# Designing a minibinder against a Bacillus transposase zinc-finger protein

The target is the transposase IS204/IS1001/IS1096/IS1165 zinc-finger domain-containing protein from Bacillus.

Target sequence: MNDVVKLLDENLRYISHEIIEDTLFIRVASEKLSLTCPSCSITSTKVHSRYERTFHDLPIQGKKVVYVINNRKTFAEQFLFLPYKAKKSTRLEQEIMKIAKNVSLLVAEKILNRGIAKVGKSTICNLLKKNNRN

Starting minibinder: GLKEKIEEFMQYLVKGGVEVKEFAKRLNELIKEAIREGNYEVAENLKYIYNRFYKLFAQEEKKLSKEQIKDVAGHMLSIYLLFFN

The predicted pose of the binder on its target:
């Protein structure tokens, strides 16, 4: 388990999982030894307190997959698997965009909401604009 | 059994250097094993992964990228935890 989680992001460690109704919860911890403040660039190894952060990953057969991570209160940690302050994994965002690029926003919304992600047209549009700016 | 073969597949992904042809072969074997055991939910999830990467099998690329390996590993972890734990 831990080997696979570290493949997703080397700074994550598997803790546990549970299945509640139609949702798989995967609890992971940050193994980052230090954090660099994005505003002032000062690096700190102090852990004052933590809070739980959740984000959605790609569902399995319509069952939600939700990651639960302990985050430091001073600022959100960034991982390759999870962008800064994001509520969706990178690969979930990529799947949303892949579908949205091949059909109209209306059809994309219907496909996504059926079993991939509960998203509206504006969210889909914003994701497409974000990627097209480069 | 199927559980152990999925564990082996996940370790194969962890090693890296995942060749497209070998990946497709192993994934098809997992799908067949899931069907053989009557585990159609797992089979459908494995087919989803296969279809997600189908265009790669037609392209000139010989290996999956690090991002593609991570994508598959995330799916495999979710399947494993949902159906075998």
């Amino acid at each position: 388990m831990n080997d696979v989680v570290k493949l997703l992001d080397e700074n994550l460690r598997y803790i546990s999982h549970e299945i509640i109704e139609d949702t798989l919860f995967i609890r992971v911890a940050s193994e980052k030894l230090s954090l660099t403040c994005p505003s002032c660039s000062i690096t700190s190894t102090k852990v004052h307190s933590r809070y739980e952060r959740t984000f959605h990953d790609l569902p399995i057969q319509g069952k939600k997959v939700v990651y639960v991570i302990n985050n430091r209160k001073t600022f959100a940690e960034q991982f390759l698997f999870l962008p800064y302050k994001a509520k969706k994994s990178t690969r979930l965002e990529q799947e949303i965009m892949k579908i949205a690029k091949n059909v109209s926003l209306l059809v994309a919304e219907k496909i996504l909401n059926r079993g991939i992600a509960k998203v509206g047209k504006s969210t889909i549009c914003n994701l497409l604009k974000k990627n097209n700016r480069n | 059994g199927l559980k152990e073969k999925i564990e082996e597949f996940m370790q194969y992904l962890v090693k890296g250097g995942v060749e497209v042809k070998e990946f497709a072969k192993r994934l098809n074997e997992l799908i067949k094993e899931a069907i053989r055991e009557g585990n159609y939910e797992v089979a459908e999830n494995l087919k989803y992964i296969y279809n997600r990467f189908y265009k790669l099998f037609a392209q000139e690329e010989k290996k999956l990228s690090k991002e593609q390996i991570k994508d598959v590993a995330g799916h495999m972890l979710s399947i494993y935890l949902l159906f075998f734990n």

All structures and changes in binding described here are computed from modelled interfaces, and none is measured.

## 1. E41Q+L81N

E41Q+L81N ranks far lower than the starting design, which remains the parent sequence. In the parent, L81 on binder helix 4 nestles among target M1, H17, L24 and I26, while E41 on helix 3 only grazes target Q61. The variant cannot be placed on the target with confidence, so its contacts are unknown. Putting a polar amide into that largely hydrophobic pocket is the likelier problem.

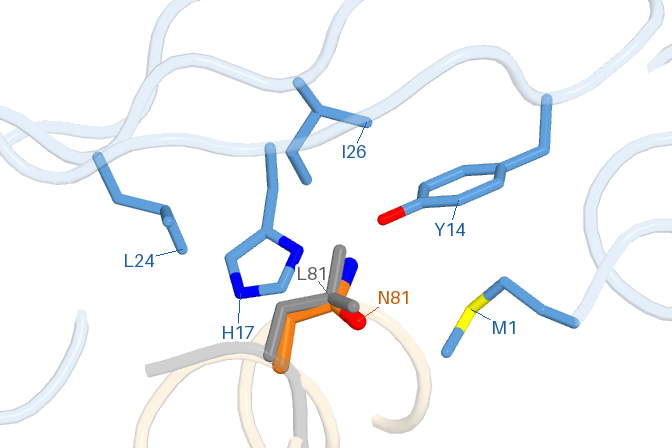
L81N beside target M1, Y14, H17, L24 and I26, with the old side chain gray, the new one orange and target residues blue. Only one of the repeated predictions is pictured each time, with dashes for its possible hydrogen bonds; the text goes by what most predictions agree on, which may be fewer bonds.

## 2. K70R+V72A

K70R+V72A comes out ahead in the prediction and becomes the parent sequence. On helix 4, K70 only brushes target L7, L8 and L80. Arginine lies against L8 and L80 and hydrogen-bonds to the L8 backbone, a good use of its long stem and guanidinium tip. Position 72 has no lasting target contact either way, which points toward R70 without isolating it.

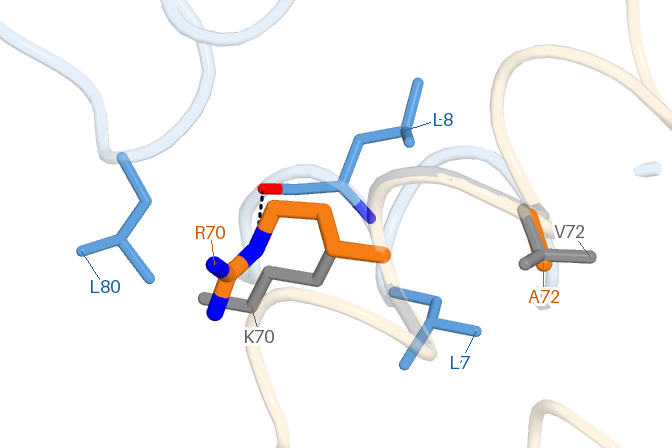
K70R and V72A with target L7, L8 and L80.

## 3. N45S+L56A

N45S+L56A outperforms the parent in silico, and both helix 3 edits are carried forward. N45 rests against target I60 and Q61 and hydrogen-bonds to Q61, whereas serine hardly reaches them. Position 56 stays off the interface. Elsewhere, binder R70 gains contact with target F81, and binder D71 and H75 with target R91. A smaller residue at 45 may let helix 4 settle better, though the edits cannot be separated.

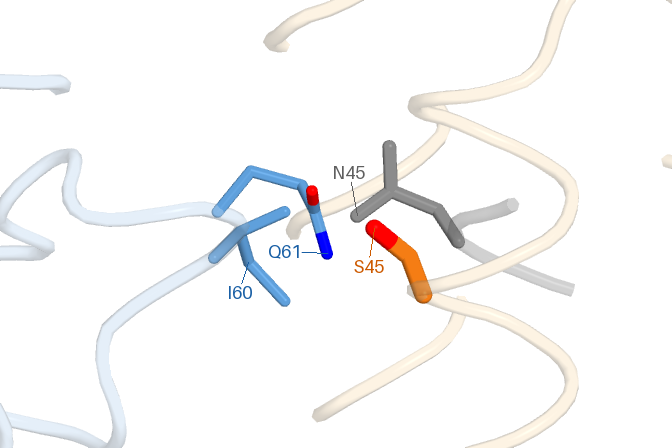
N45S next to target I60 and Q61.

## 4. K15R+E41K

K15R+E41K ranks about level with the parent and is not kept. Position 15, on helix 1, makes no consistent target contact. Reversing the charge at 41 trades a salt bridge to target K63 for packing and a backbone hydrogen bond with target Q61. Either that bridge is worth little or the new contacts make up for it.

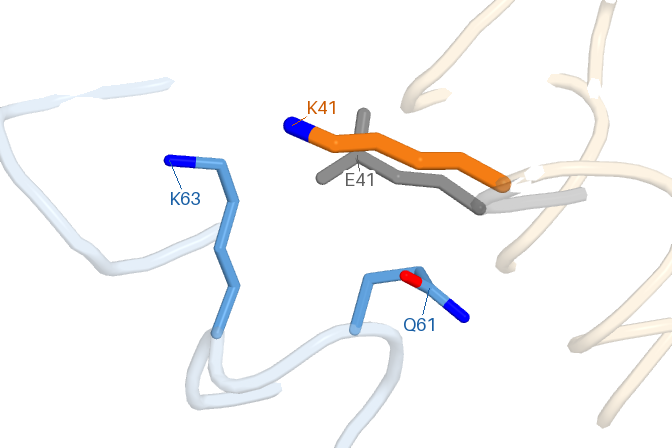
E41K near target Q61 and K63.

## 5. E41Q+F83W

With E41Q+F83W the ranking is essentially unchanged, and the parent stays. Glutamine gives up the salt bridge to target K63 and only skims Q61. Near the end of helix 4, tryptophan keeps phenylalanine's contact with target I60 and extends to Q61. Since E41Q is tolerated here, L81N looks more responsible for the drop in variant 1.

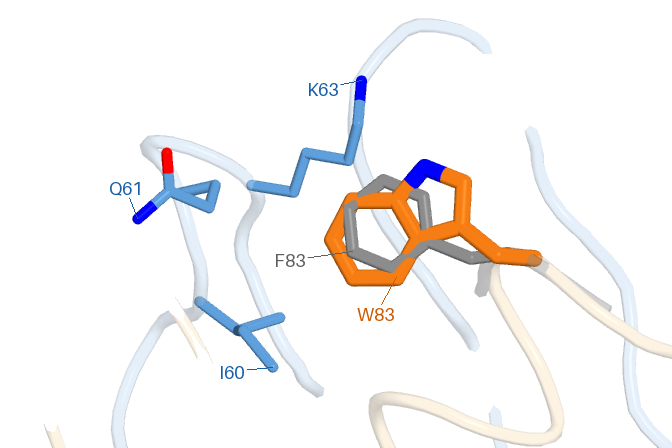
F83W alongside target I60, Q61 and K63.

## 6. L77W+L81T

L77W+L81T ranks far worse and is dropped. On helix 4, tryptophan expands the contact of L77 with target M1 and V4 to include V5, Y14 and I26. T81 keeps H17, now with a backbone hydrogen bond, but loses M1, L24 and I26, and binder L82 also leaves target L24. A short, polar side chain probably underfills the pocket, although the bulky tryptophan could contribute.

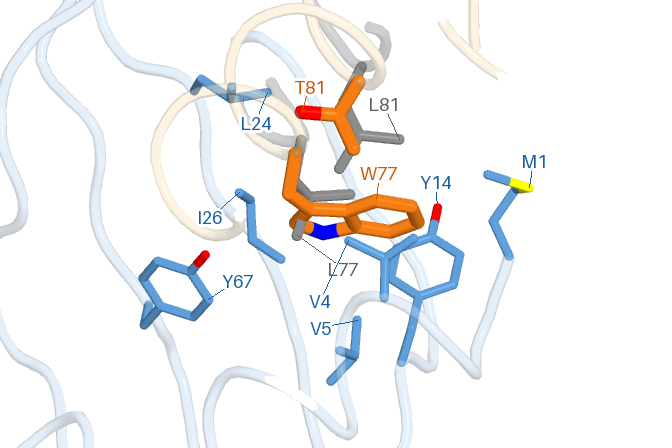
L77W and L81T among target M1, V4, V5, Y14, L24, I26 and Y67.

## 7. E67Y+H75Y

The prediction puts E67Y+H75Y on a par with the parent, so neither edit is adopted. On helix 4, tyrosine at 67 preserves glutamate's hydrogen bond to target Q94 and adds packing there. Y75 keeps histidine's contacts with target I60 and R91 and reaches L58, but loses the hydrogen bond to R91. Binder D71 and G74 gain backbone hydrogen bonds with R91, perhaps evening out the exchange.

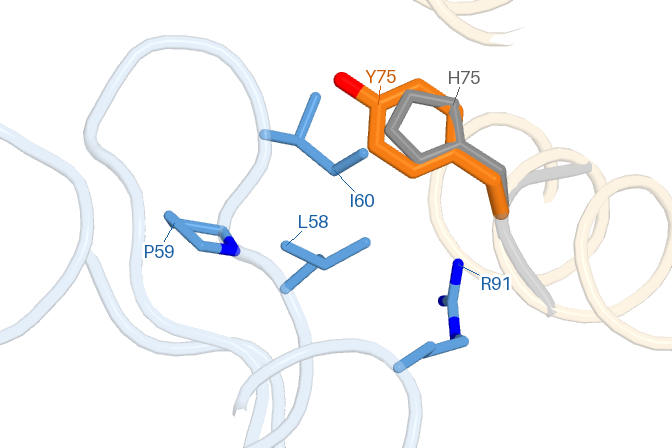
H75Y with target L58, P59, I60 and R91.

## 8. R52H+R70Q

R52H+R70Q underperforms in silico and is discarded. R52, on helix 3, forms a salt bridge with target E95 despite the like charge of target R91 nearby; histidine holds no stable contact. Q70 hydrogen-bonds to the backbone of target L7 and L8 and still touches L8, but loses L80 and F81. Both edits shorten the side chain and give up its charge, and either could explain the decline.

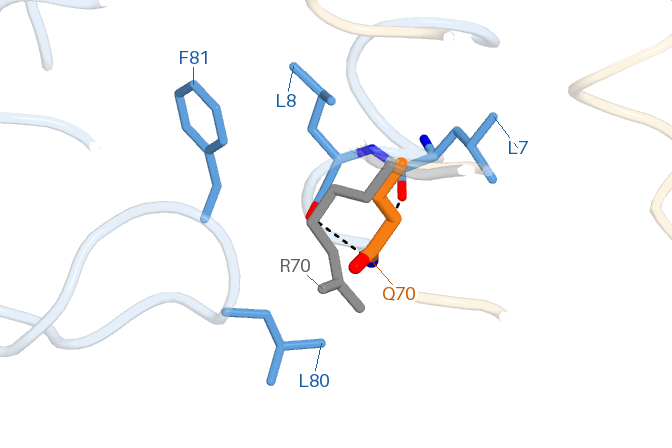
R70Q beside target L7, L8, L80 and F81.

## 9. D71E+L81Q

D71E+L81Q comes out far behind in the prediction, leaving the parent in place. The model finds no reliable binding mode, so the fate of the salt bridge between binder D71 and target R91 is unknown. Glutamate at least retains the charge. Glutamine again brings an amide to the pocket of target M1, H17, L24 and I26, making it the stronger suspect.

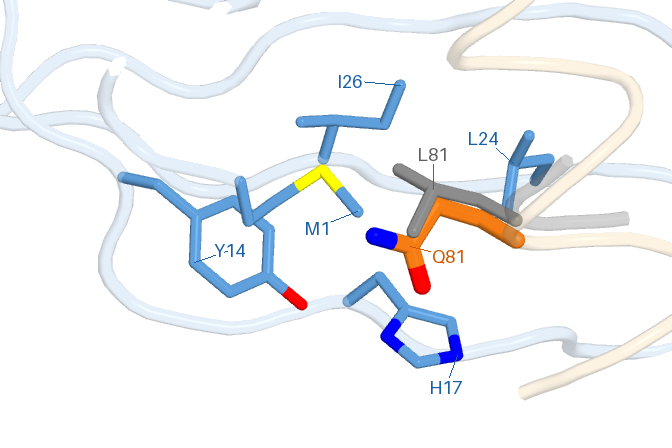
L81Q amid target M1, Y14, H17, L24 and I26.

## 10. L13F+Y80D

L13F+Y80D ranks much the same as the parent and is set aside. On helix 1, leucine and phenylalanine alike only graze target L7. On helix 4, aspartate gives up most of tyrosine's contact with target M1, and binder H75 also loses hold of target R91. Position 80 seems far more forgiving of polarity than its neighbor 81.

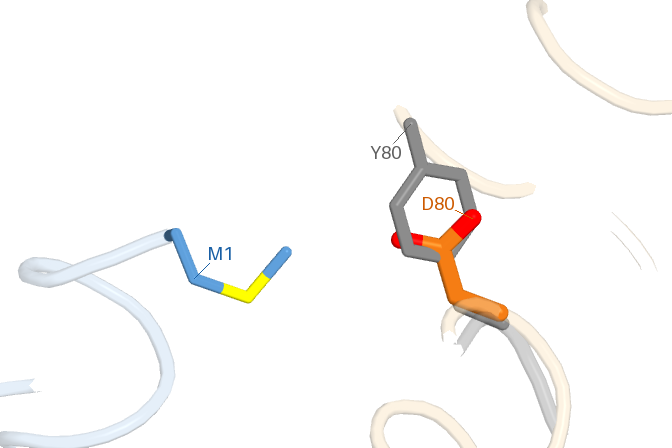
Y80D next to target M1.

## 11. S45A+H75V

S45A+H75V ranks higher and becomes the parent sequence. Alanine, like serine, only skims target I60 and Q61. Valine replaces histidine's packing against target I60 and R91, and its hydrogen bond to R91, with light contact to L58, I60 and R91. Binder E41 gains contact with target Q61, while R70 loses its backbone hydrogen bond. The contacts do not readily explain the gain. A compact nonpolar residue may suit the surface by L58 and I60, and alanine may stabilize helix 3.

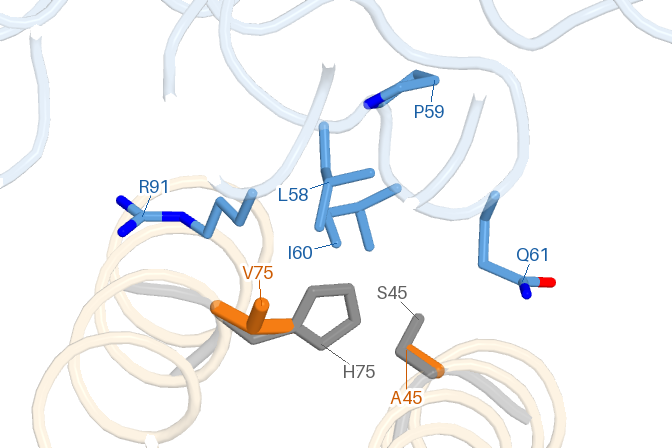
H75V and S45A with target L58, P59, I60, Q61 and R91.

## 12. L13E+Y48Q

L13E+Y48Q underperforms by a wide margin in silico and is not kept. Position 13 remains at the fringe of target L7. On helix 3, Y48 lightly touches target L58, P59 and E95, whereas glutamine shifts toward P59, I60 and Q61. The salt bridge from binder R52 to target E95 disappears, as does the contact of binder S78 with target I60. Neither edited residue has much direct contact to lose, so they may matter by supporting the binder's fold or its neighboring side chains.

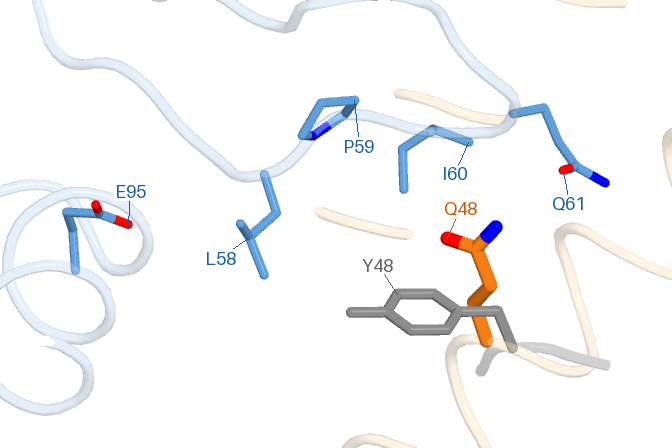
Y48Q near target L58, P59, I60, Q61 and E95.

## 13. R52W+L81T

R52W+L81T ranks far lower, and the parent stands. Tryptophan lies against target L58, R91 and E95 but cannot replace arginine's salt bridge to E95. T81 retains target M1, H17 and L24 this time, yet again falls short of I26. Both edits may cost something, although the repeated large drop with threonine points to position 81.

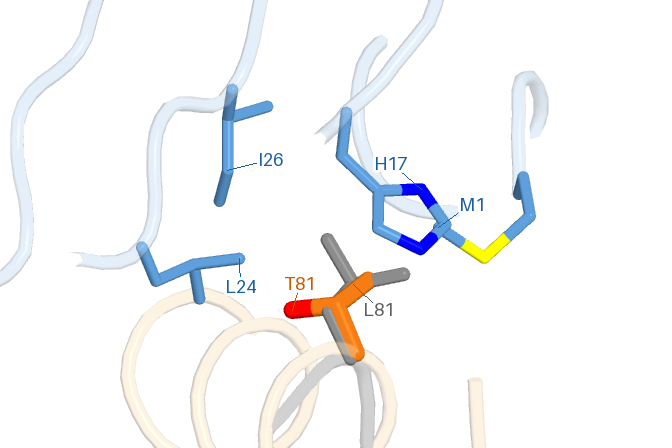
L81T with target M1, H17, L24 and I26.

## 14. L13M+I69V

L13M+I69V makes no real difference to the ranking and is not adopted. Methionine grazes target L7 just as leucine does, and at 69 on helix 4, valine maintains isoleucine's contact with L7. These conservative edits suggest that the exact hydrophobic shape matters little here.

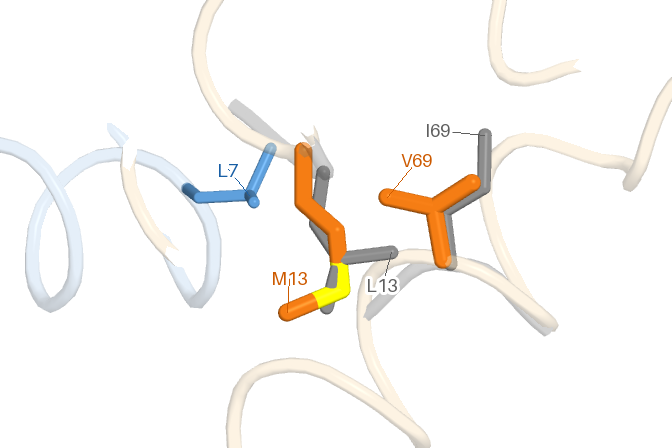
I69V and L13M beside target L7.

## 15. Q11E+E67Y

In silico, Q11E+E67Y ties with the parent, which is retained. Glutamate at 11, on helix 1, loses a faint contact with target D3, which has the same charge. E67 has no persistent contact in this parent, while tyrosine reaches target T90 and hydrogen-bonds to Q94. As in variant 7, extra contact at this edge brings no net predicted benefit.

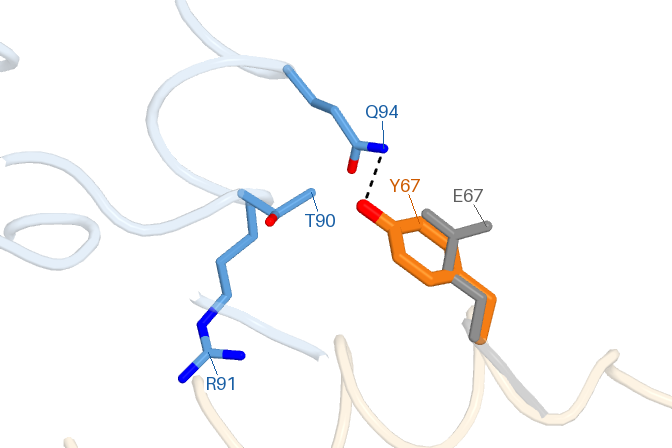
E67Y alongside target T90, R91 and Q94.

## 16. E67M+L77F

E67M+L77F also ranks about even and is left behind. Methionine only brushes target Q94. Phenylalanine broadens leucine's contact with target V4 to take in M1, V5, Y14 and I26, much as tryptophan does. There seems to be room for a ring at 77, which shifts suspicion in variant 6 further toward L81T.

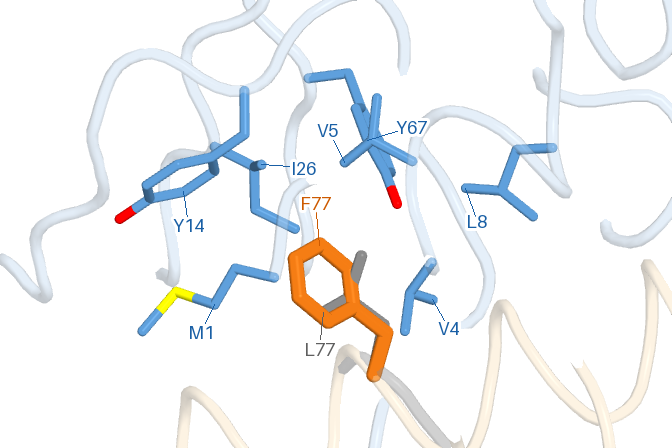
L77F among target M1, V4, V5, L8, Y14, I26 and Y67.

## 17. V75I+L81F

For V75I+L81F the prediction shows no clear change, so the parent stays. Isoleucine makes firmer contact with target L58 than valine does. Phenylalanine preserves leucine's contacts with target M1, H17, L24 and I26 and adds Y14. Set against the asparagine, glutamine and threonine variants, this suggests that the pocket needs hydrophobic bulk, whether aliphatic or aromatic.

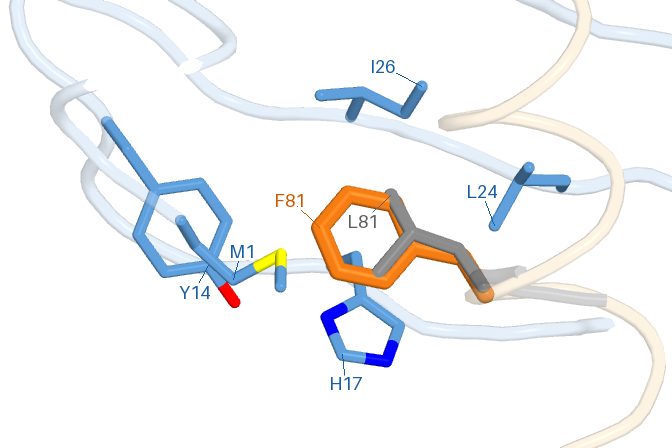
L81F amid target M1, Y14, H17, L24 and I26.

## 18. A45S+V75S

A45S+V75S ranks worse and is dropped. Each serine turns light contact into a hydrogen bond, S45 with target Q61 and S75 with target R91. Meanwhile binder S78 loses target V65, and binder R52 again sits near the like charge of R91. The new bonds may not repay the cost of shielding hydroxyls from water or of removing nonpolar surface beside target L58 and I60.

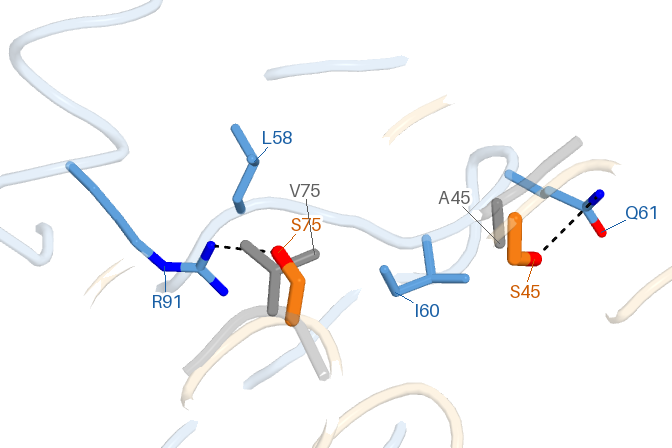
V75S and A45S with target L58, I60, Q61 and R91.

## 19. I6V+A45S

I6V+A45S comes out level in the prediction and is not kept. Position 6, on helix 1, stays clear of the target, and S45 again hydrogen-bonds to target Q61. Unless I6V masks an effect, serine and alanine are about equivalent at 45. That makes position 75 the likelier source of both the loss in variant 18 and the gain in variant 11.

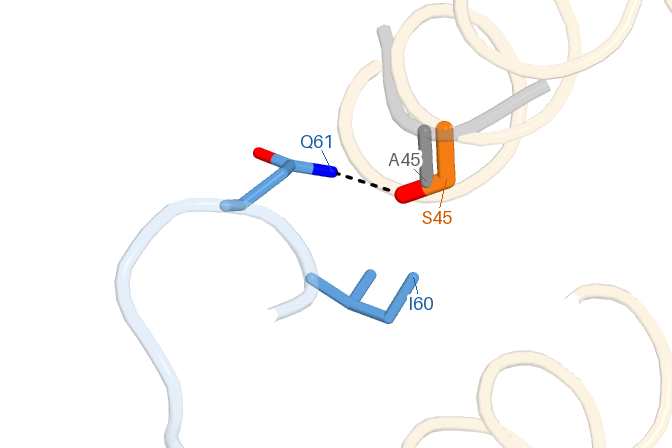
A45S next to target I60 and Q61.

## The final design and what the target wants

The best design is variant 11, which carries N45A+L56A+K70R+V72A+H75V relative to the start. It ranks far higher than the starting design, and its interface is predicted with confidence.

Final sequence: GLKEKIEEFMQYLVKGGVEVKEFAKRLNELIKEAIREGNYEVAEALKYIYNRFYKAFAQEEKKLSKEQIRDAAGVMLSIYLLFFN

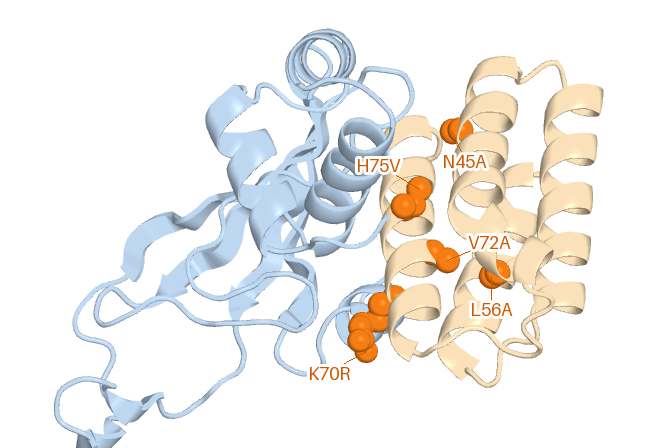
The whole final complex, with the target pale blue, the binder pale orange and side chains that differ from the start as orange spheres.

The predictions favor a largely hydrophobic face on binder helix 4. Its clearest requirement is leucine or phenylalanine at 81, filling the pocket of target M1, H17, L24 and I26. Beside it, binder L82 meets target I19, L24, I60 and K63, and binder S78 and I79 cover target I60, though these three positions are never varied. Binder M10, V14, I69, A73 and L77 line the target helix bearing V4 and L7. Valine is tolerated at 69 and phenylalanine at 77, without a predicted gain.

Around this core, the predictions favor arginine at 70 against target L8 and L80, and arginine at 52 paired with target E95. They also favor valine or isoleucine at 75, near target L58 and I60, and alanine or serine at 45. These preferences are inferred from paired edits. Binder positions 41, 67, 80 and 83 appear more permissive.

The main thing to avoid is a polar residue at 81, since every variant with one ranks far lower. Serine at 75 also looks unfavorable, and a nonpolar residue at 13 and tyrosine at 48 are best retained, because replacing them together with polar residues is costly in the model. Additional hydrogen bonds at the rim do not by themselves appear to improve predicted binding.